Redesigning a minibinder against a DPANN nucleotidyltransferase domain-containing protein

Target, a nucleotidyltransferase domain-containing protein from the DPANN group: MNLDRNVDRLVNQLKRDKSVLAVYLFGSHGTRRETPLSDVDICVFTKTTTKSDILNIKSFGSDKFDISLFDTLPIYLKSEVFKGKPLFVRDRYFIAEKFAQSFRQYQDFKKYERGFWDAARKKALA

Starting binder: MLSKEEYKEILDEMFDELLEIQIQFLGKYEEAIAKGDYEKEEKIEILIMMIEEVKKRIKKLKQ

Predicted starting complex, target first:
Amino acid sequence: MNLDRNVDRLVNQLKRDKSVLAVYLFGSHGTRRETPLSDVDICVFTKTTTKSDILNIKSFGSDKFDISLFDTLPIYLKSEVFKGKPLFVRDRYFIAEKFAQSFRQYQDFKKYERGFWDAARKKALA
Amino acid sequence: MLSKEEYKEILDEMFDELLEIQIQFLGKYEEAIAKGDYEKEEKIEILIMMIEEVKKRIKKLKQ
Repeated sequence: MNLDRNVDRLVNQLKRDKSVLAVYLFGSHGTRRETPLSDVDICVFTKTTTKSDILNIKSFGSDKFDISLFDTLPIYLKSEVFKGKPLFVRDRYFIAEKFAQSFRQYQDFKKYERGFWDAARKKALA
Repeated sequence: MLSKEEYKEILDEMFDELLEIQIQFLGKYEEAIAKGDYEKEEKIEILIMMIEEVKKRIKKLKQ
């Protein structure tokens, strides 16, 4: 396992903030087809949603690091975060609760989407 | 002989492994949805929910 030194520095800066409960690396990175401006996708899990804390966490972003807060991601990206690599985990129970919450959200999304298409199909057949 | 600290460590390891299994099942769940395999989708959903109950039990044992 060979982590980018800049990623290690970012993680060390982020974990100084006690509200940061985990940091994940997600998305595609380091592929042979990456562009010269490819961003490293970083997801931060936090207990707080205050504007000042959010702005502080995002301030560690740069041209290279795209920092997202887990709770602000659309549902399909939340599942991609969990499939990523945990770089730092302070509270395993918080992360597990976020998994459970996001799975319930995904179930609800699929029910809504399926209901929409079923109604559209029924209308077409009438 | 299993000390209190060893017991807690084993529970933490079990909890982490169960979450990793749920994440693997999430991937299979998404594949089943994309393929329209409703039977597989439902079975995987049940498995994820069963594991969630075990994780809740482990958390309670540590309190």

All structures and effects of sequence changes were inferred from computed predictions, not measured.

The first variant changed the starting binder, the initial baseline, by Leu19→Ala, Gln22→Lys and Glu30→Gln. Leu19 and Gln22 had touched target Phe99, while Glu30 had engaged target Ser79, Lys83 and Tyr106. Introducing these replacements sharply lowered predicted affinity. No reliable complex emerged, perhaps because Phe99 lost cover and Lys83 its salt bridge.

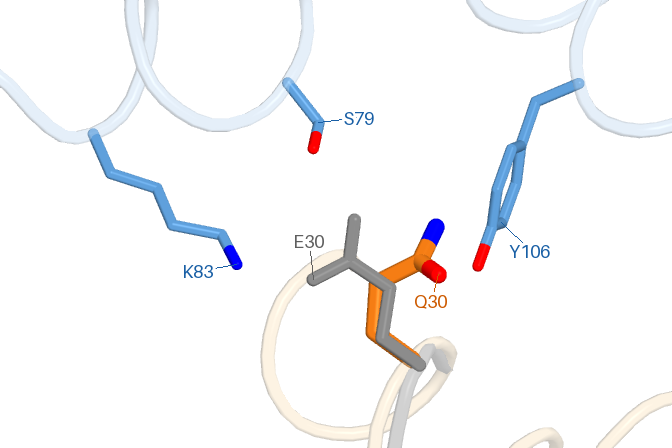
Glu30→Gln overlaid on the earlier pose near target Ser79, Lys83 and Tyr106, with the old side chain gray, the new orange and target residues blue. These views use one predicted model apiece and draw its polar contacts as dashes; the text goes by what most predictions agree on, which may be fewer bonds.

Gln22→Val, Ile48→Leu and Lys59→Leu altered residues resting on target Phe99, Phe103 and Tyr93, respectively. The predicted effect was strongly unfavorable. The binder's placement became uncertain, so greater hydrophobicity alone was evidently insufficient.

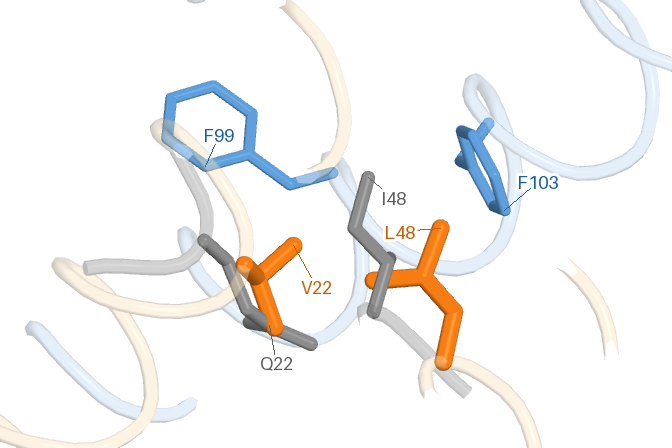
Ile48→Leu and Gln22→Val beside target Phe99 and Phe103.

Glu45→Ser shortened a side chain that touched target Phe103 and hydrogen-bonded to target Gln107. Relative to the baseline, this variant probably bound about the same, by prediction, and it was not adopted. Serine still reached Phe103, suggesting that the lost Gln107 bond was dispensable.

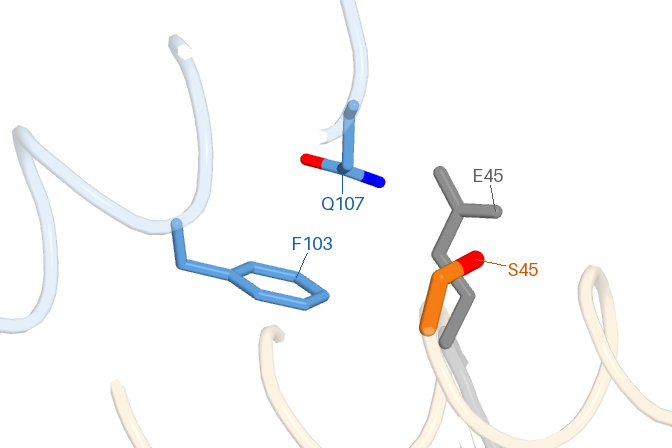
Glu45→Ser beside target Phe103 and Gln107.

Asp16→Trp replaced a salt-bridge partner of target Arg92. For this variant, predicted affinity improved, making it the baseline. Tryptophan lay against Arg92, and binder Asp12 also gave up its salt bridge there while gaining contact with target Tyr93. A broad aromatic ring may suit this arginine better than exposed charge pairs, which compete with water.

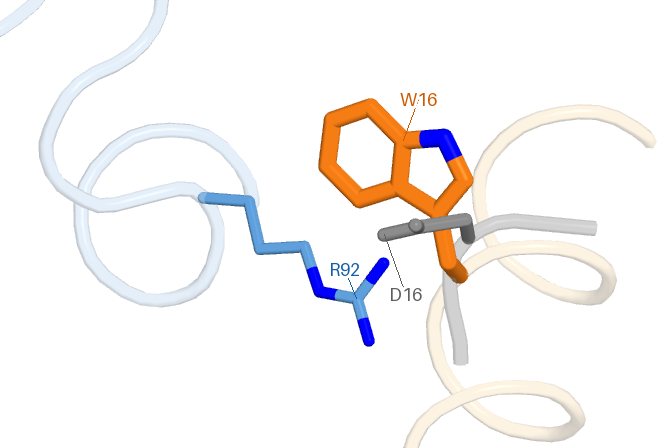
Asp16→Trp beside target Arg92.

Tyr38→Leu, Ile48→Arg and Glu52→Arg changed residues touching target Arg114, Phe103 and, faintly, Ala100. Introducing them greatly reduced predicted affinity. No dependable pose remained; the arginines may have brought unwelcome charge to a nonpolar patch.

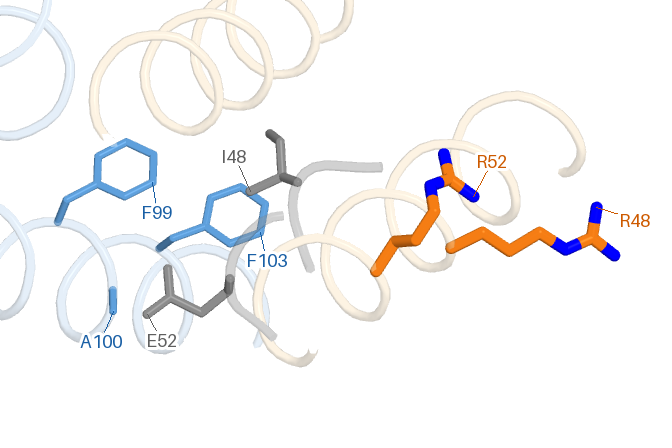
Ile48→Arg and Glu52→Arg overlaid on the earlier pose near target Phe99, Ala100 and Phe103.

Gly27→Leu enlarged a residue grazing target Lys83, while Glu41→Asp shortened one salt-bridged to target Lys110 and Arg114. The computed effect was very unfavorable. The complex could not be modelled reliably, possibly because leucine crowded the interface or aspartate fell short of its partners.

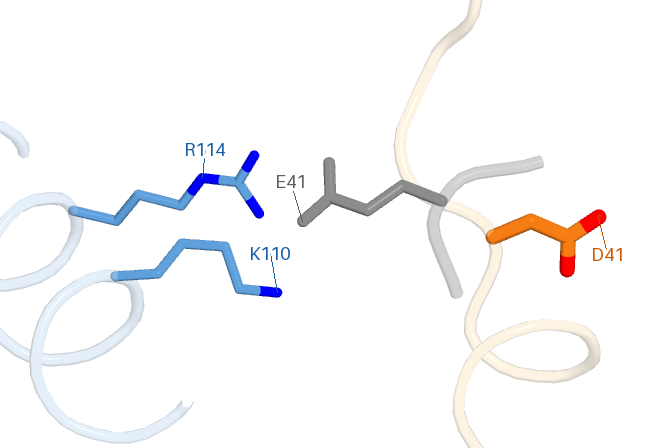
Glu41→Asp overlaid on the earlier pose near target Lys110 and Arg114.

Leu26→Tyr and Ile33→Trp enlarged residues lying against target Ser79 and Phe103, and target Tyr106 and Lys110, respectively. The pair was predicted to bind worse than the baseline. Tyr26 added target Phe99, Tyr106 and a hydrogen bond to the target's Ser102 backbone, while Trp33 traded Tyr106 for target Glu113. These contacts do not readily explain the decline.

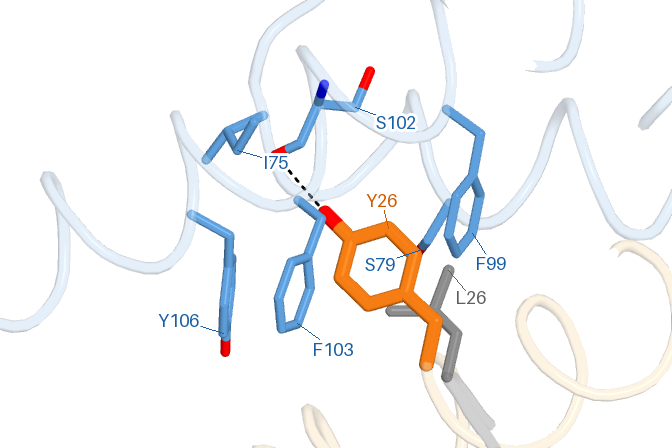
Leu26→Tyr among target Ser79, Phe99, Ser102, Phe103 and Tyr106.

Ile23→Phe, Tyr29→Phe and Glu45→Tyr came next. Ile23 had touched target Phe82, Lys83 and Phe99; Tyr29 and Glu45 had both rested on target Phe103 and made polar links to target Lys110. Predicted affinity declined steeply. Phe23 lost Lys83, and the Lys110 links vanished, including binder Glu41's. Later baselines also lacked those links, so poor fit of the new rings seemed the likelier cause.

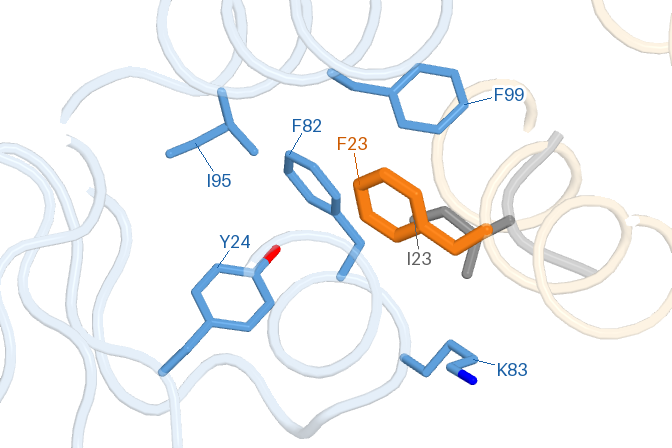
Ile23→Phe beside target Phe82, Lys83 and Phe99.

Phe15→Arg removed a ring seated against target Tyr93 and Ala96. Introducing it drastically lowered predicted affinity, leaving no credible pose. A long, positive side chain probably fitted badly so near target Arg92.

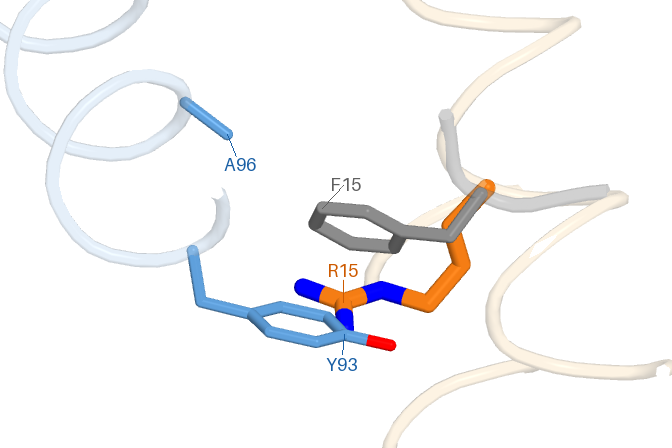
Phe15→Arg overlaid on the earlier pose near target Tyr93 and Ala96.

Leu26→Ser, Glu30→Leu and Tyr38→Asp altered contacts with target Ser79 and Phe103, target Ser79 and Lys83, and target Arg114, respectively. The prediction was heavily unfavorable, with no trustworthy arrangement. Making a nonpolar position polar and a salt-bridging one greasy plausibly mismatched both.

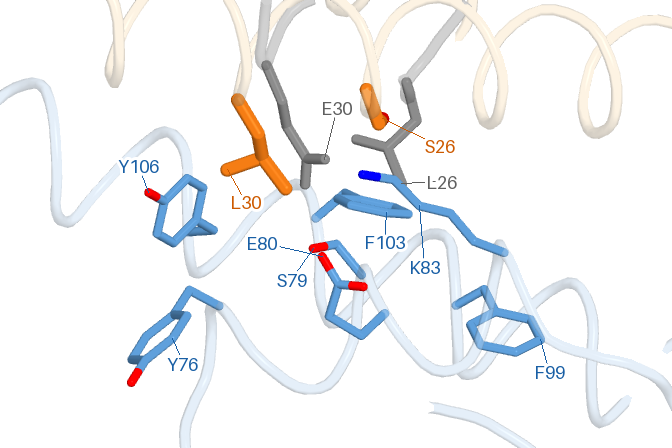
Glu30→Leu and Leu26→Ser near target Ser79, Lys83 and Phe103.

Glu30→His, Glu41→Tyr and Glu45→Asp changed glutamates paired with target Lys83, Lys110 and Arg114. Relative to the baseline, much weaker binding was expected. The pose was unresolved, perhaps because the acidic partners of Lys83 and Arg114 were gone.

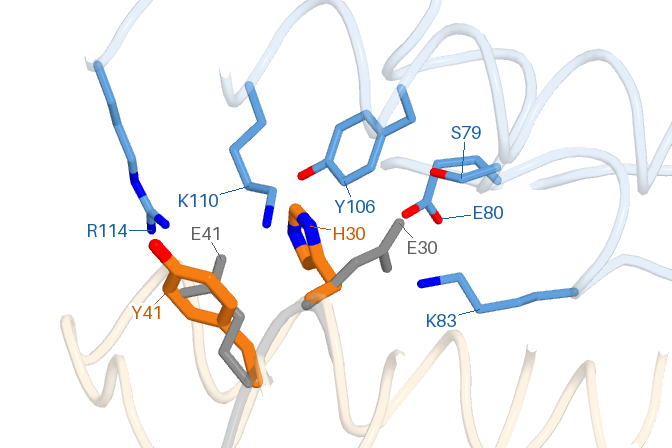
Glu30→His and Glu41→Tyr overlaid on the earlier pose near target Ser79, Lys83, Lys110 and Arg114.

Glu13→Ala and Glu52→Arg changed residues just brushing target Arg92 and Ala100, while Ile23→Val trimmed one nestled against target Phe82, Lys83 and Phe99. Modelled affinity fell markedly, and no convincing complex formed. Valine may have left a gap, or Arg52 may have repelled nearby target Arg104.

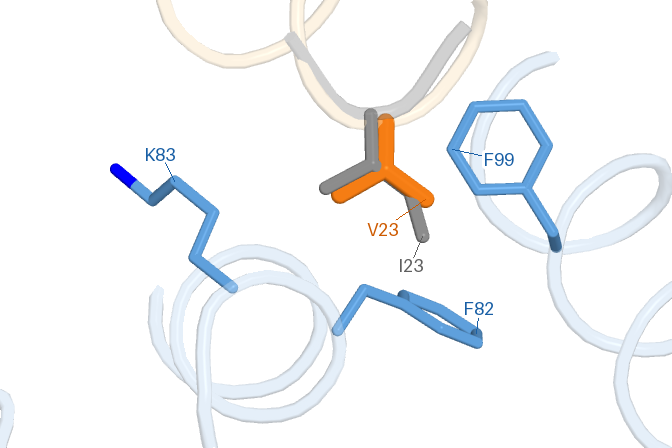
Ile23→Val overlaid on the earlier pose near target Phe82, Lys83 and Phe99.

Glu52→Ile and Lys62→Leu replaced a faint contact with target Ala100 and a hydrogen bond to target Tyr93. Introducing them sharply reduced predicted affinity. With no reliable pose the cause stayed unclear, though neither new side chain could hydrogen-bond.

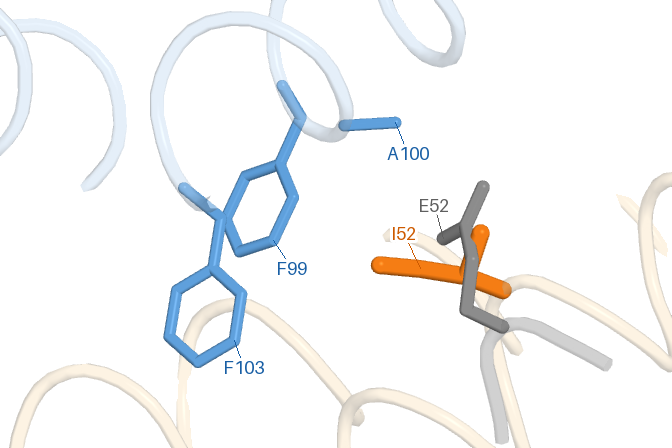
Glu52→Ile near target Phe99, Ala100 and Phe103.

Asp12→Glu, Phe15→Tyr and Leu26→Ile were chemically modest replacements. Asp12 had hydrogen-bonded to target Arg92 and Tyr93, Phe15 had touched target Tyr93 and Ala96, and Leu26 target Ser79 and Phe103. The predicted effect was strongly unfavorable. The binder shifted: Glu12 lost steady contact, Tyr15 bonded to target Glu97, and Ile26 reached target Phe82. Binder Leu19 and Gln22 left target Phe99, suggesting that small shape changes had unseated the helix.

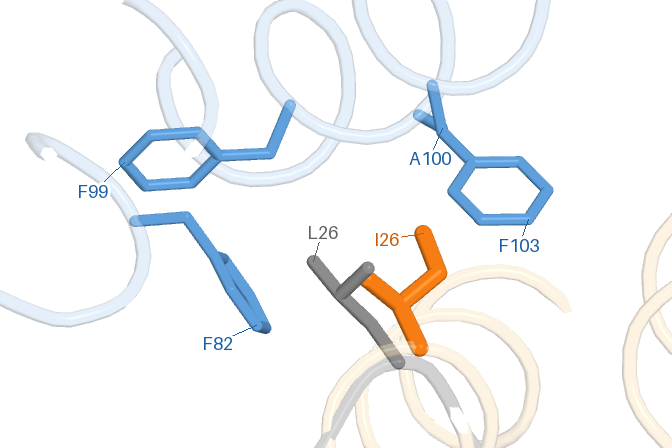
Leu26→Ile near target Phe82, Phe99 and Phe103, with the old binder overlaid on the new pose.

Leu19→Phe enlarged a residue touching target Ala96 and Phe99, while Lys62→His replaced a hydrogen-bond partner of target Tyr93. The pair was predicted to bind better and became the baseline. Phe19 additionally reached target Phe82 and Ile95, and His62 rested against Tyr93, although polar links to target Lys110 disappeared. Fuller packing of the hydrophobic patch was a plausible reason, but neither replacement was tried alone.

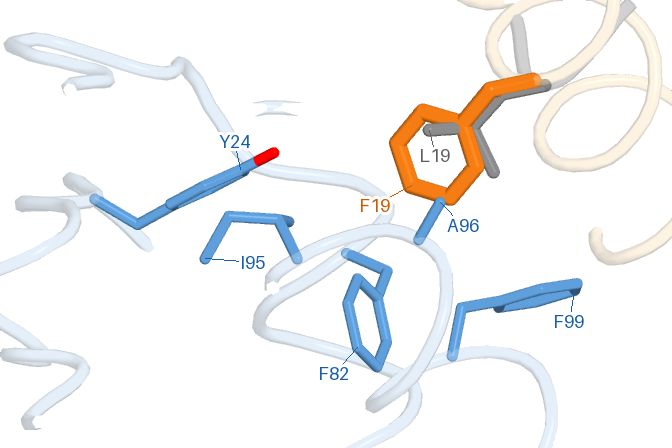
Leu19→Phe among target Phe82, Ile95, Ala96 and Phe99.

Glu13→Pro altered a residue in the binder's first helix that skimmed target Arg92. For this variant, predicted affinity declined. Proline made no lasting contact, and binder Trp16 lost target Val89 while gaining Tyr93. Lacking a backbone amide hydrogen, proline may have distorted the helix.

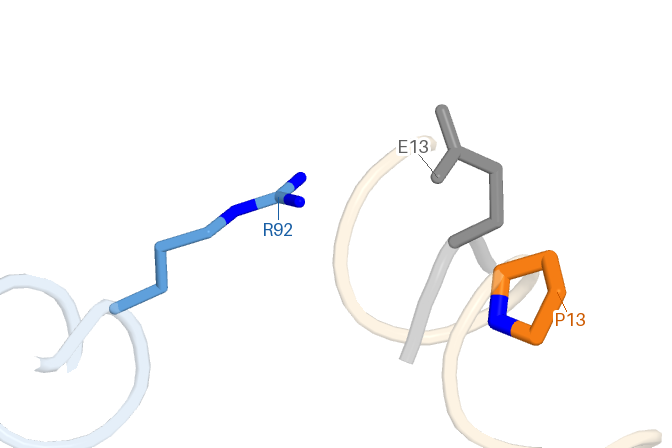
Glu13→Pro near target Arg92.

Phe15→His, Glu45→Ser and Lys55→Leu were then combined. Phe15 had touched target Tyr93 and Ala96, Glu45 target Phe103 and Gln107, and Lys55, only lightly, target Ala96 and Phe99. Introducing them raised predicted affinity, and all joined the baseline. His15 lay against target Arg92 and Tyr93, Ser45 kept Phe103, and Leu55 grazed Ala96. Binder Asp12 regained Arg92, and binder Trp16 reached target Pro86. Since Glu45→Ser alone had earlier been neutral, a snugger fit around Arg92 was a reasonable but unproven explanation.

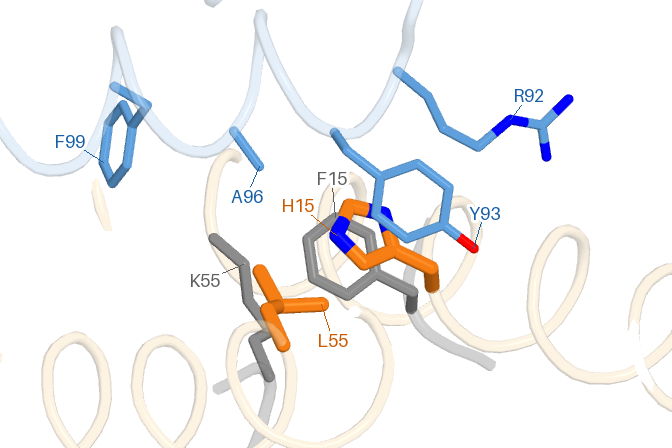
Phe15→His and Lys55→Leu near target Arg92, Tyr93, Ala96 and Phe99.

Leu26→Asp, Glu30→Asp and Glu52→Ser changed residues engaging target Ser79 and Phe99, target Ser79 and Lys83, and target Ala100 and Arg104, respectively. The computed effect was severely unfavorable. Both aspartates paired with target Lys110 instead, and Ser52 scarcely reached Arg104. The new salt bridges apparently could not make up for the abandoned contacts.

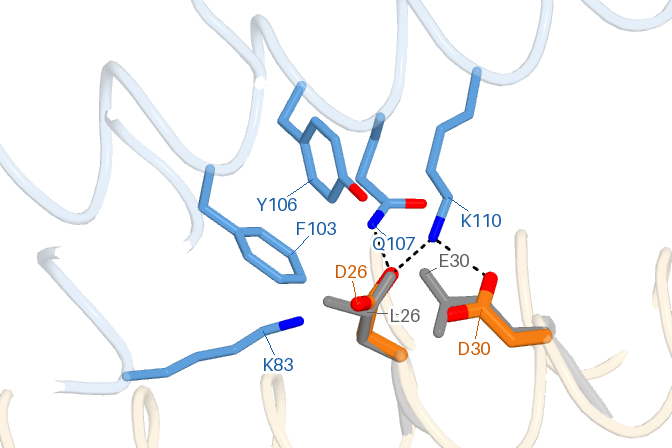
Leu26→Asp and Glu30→Asp near target Lys83, Phe103, Gln107 and Lys110, with the old binder overlaid on the new pose.

The best design carried Phe15→His, Asp16→Trp, Leu19→Phe, Glu45→Ser, Lys55→Leu and Lys62→His. It was predicted to bind far better than the start, with a confidently modelled interface.

Final binder: MLSKEEYKEILDEMHWELFEIQIQFLGKYEEAIAKGDYEKEEKISILIMMIEEVLKRIKKLHQ

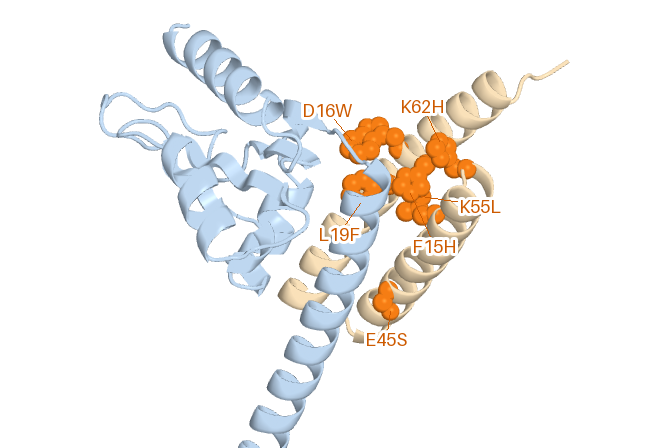
The final complex, with the target pale blue, the binder pale orange and side chains differing from the start as orange spheres.

The predictions favored rings around target Arg92 and Tyr93: binder Trp16, the only replacement that helped on its own, and His15 and His62, alongside the short, hydrogen-bonding Asp12. The target's hydrophobic stretch of Phe82, Ile95, Phe99 and Phe103 appeared to want closely fitted nonpolar side chains, aromatic at binder position 19 and aliphatic at 23, 26 and 48, with Tyr29 covering its edge. Binder glutamates at 30, 41 and 52 answered target Lys83, Arg114 and Arg104, while serine sufficed at 45.

The predictions argued against arginine at binder position 15 and proline at 13. Every variant altering Gln22, Ile23, Leu26, Glu30, Tyr38, Glu41, Ile48 or Glu52 also fared worse, though always with other replacements, so keeping these residues is prudent rather than proven necessary.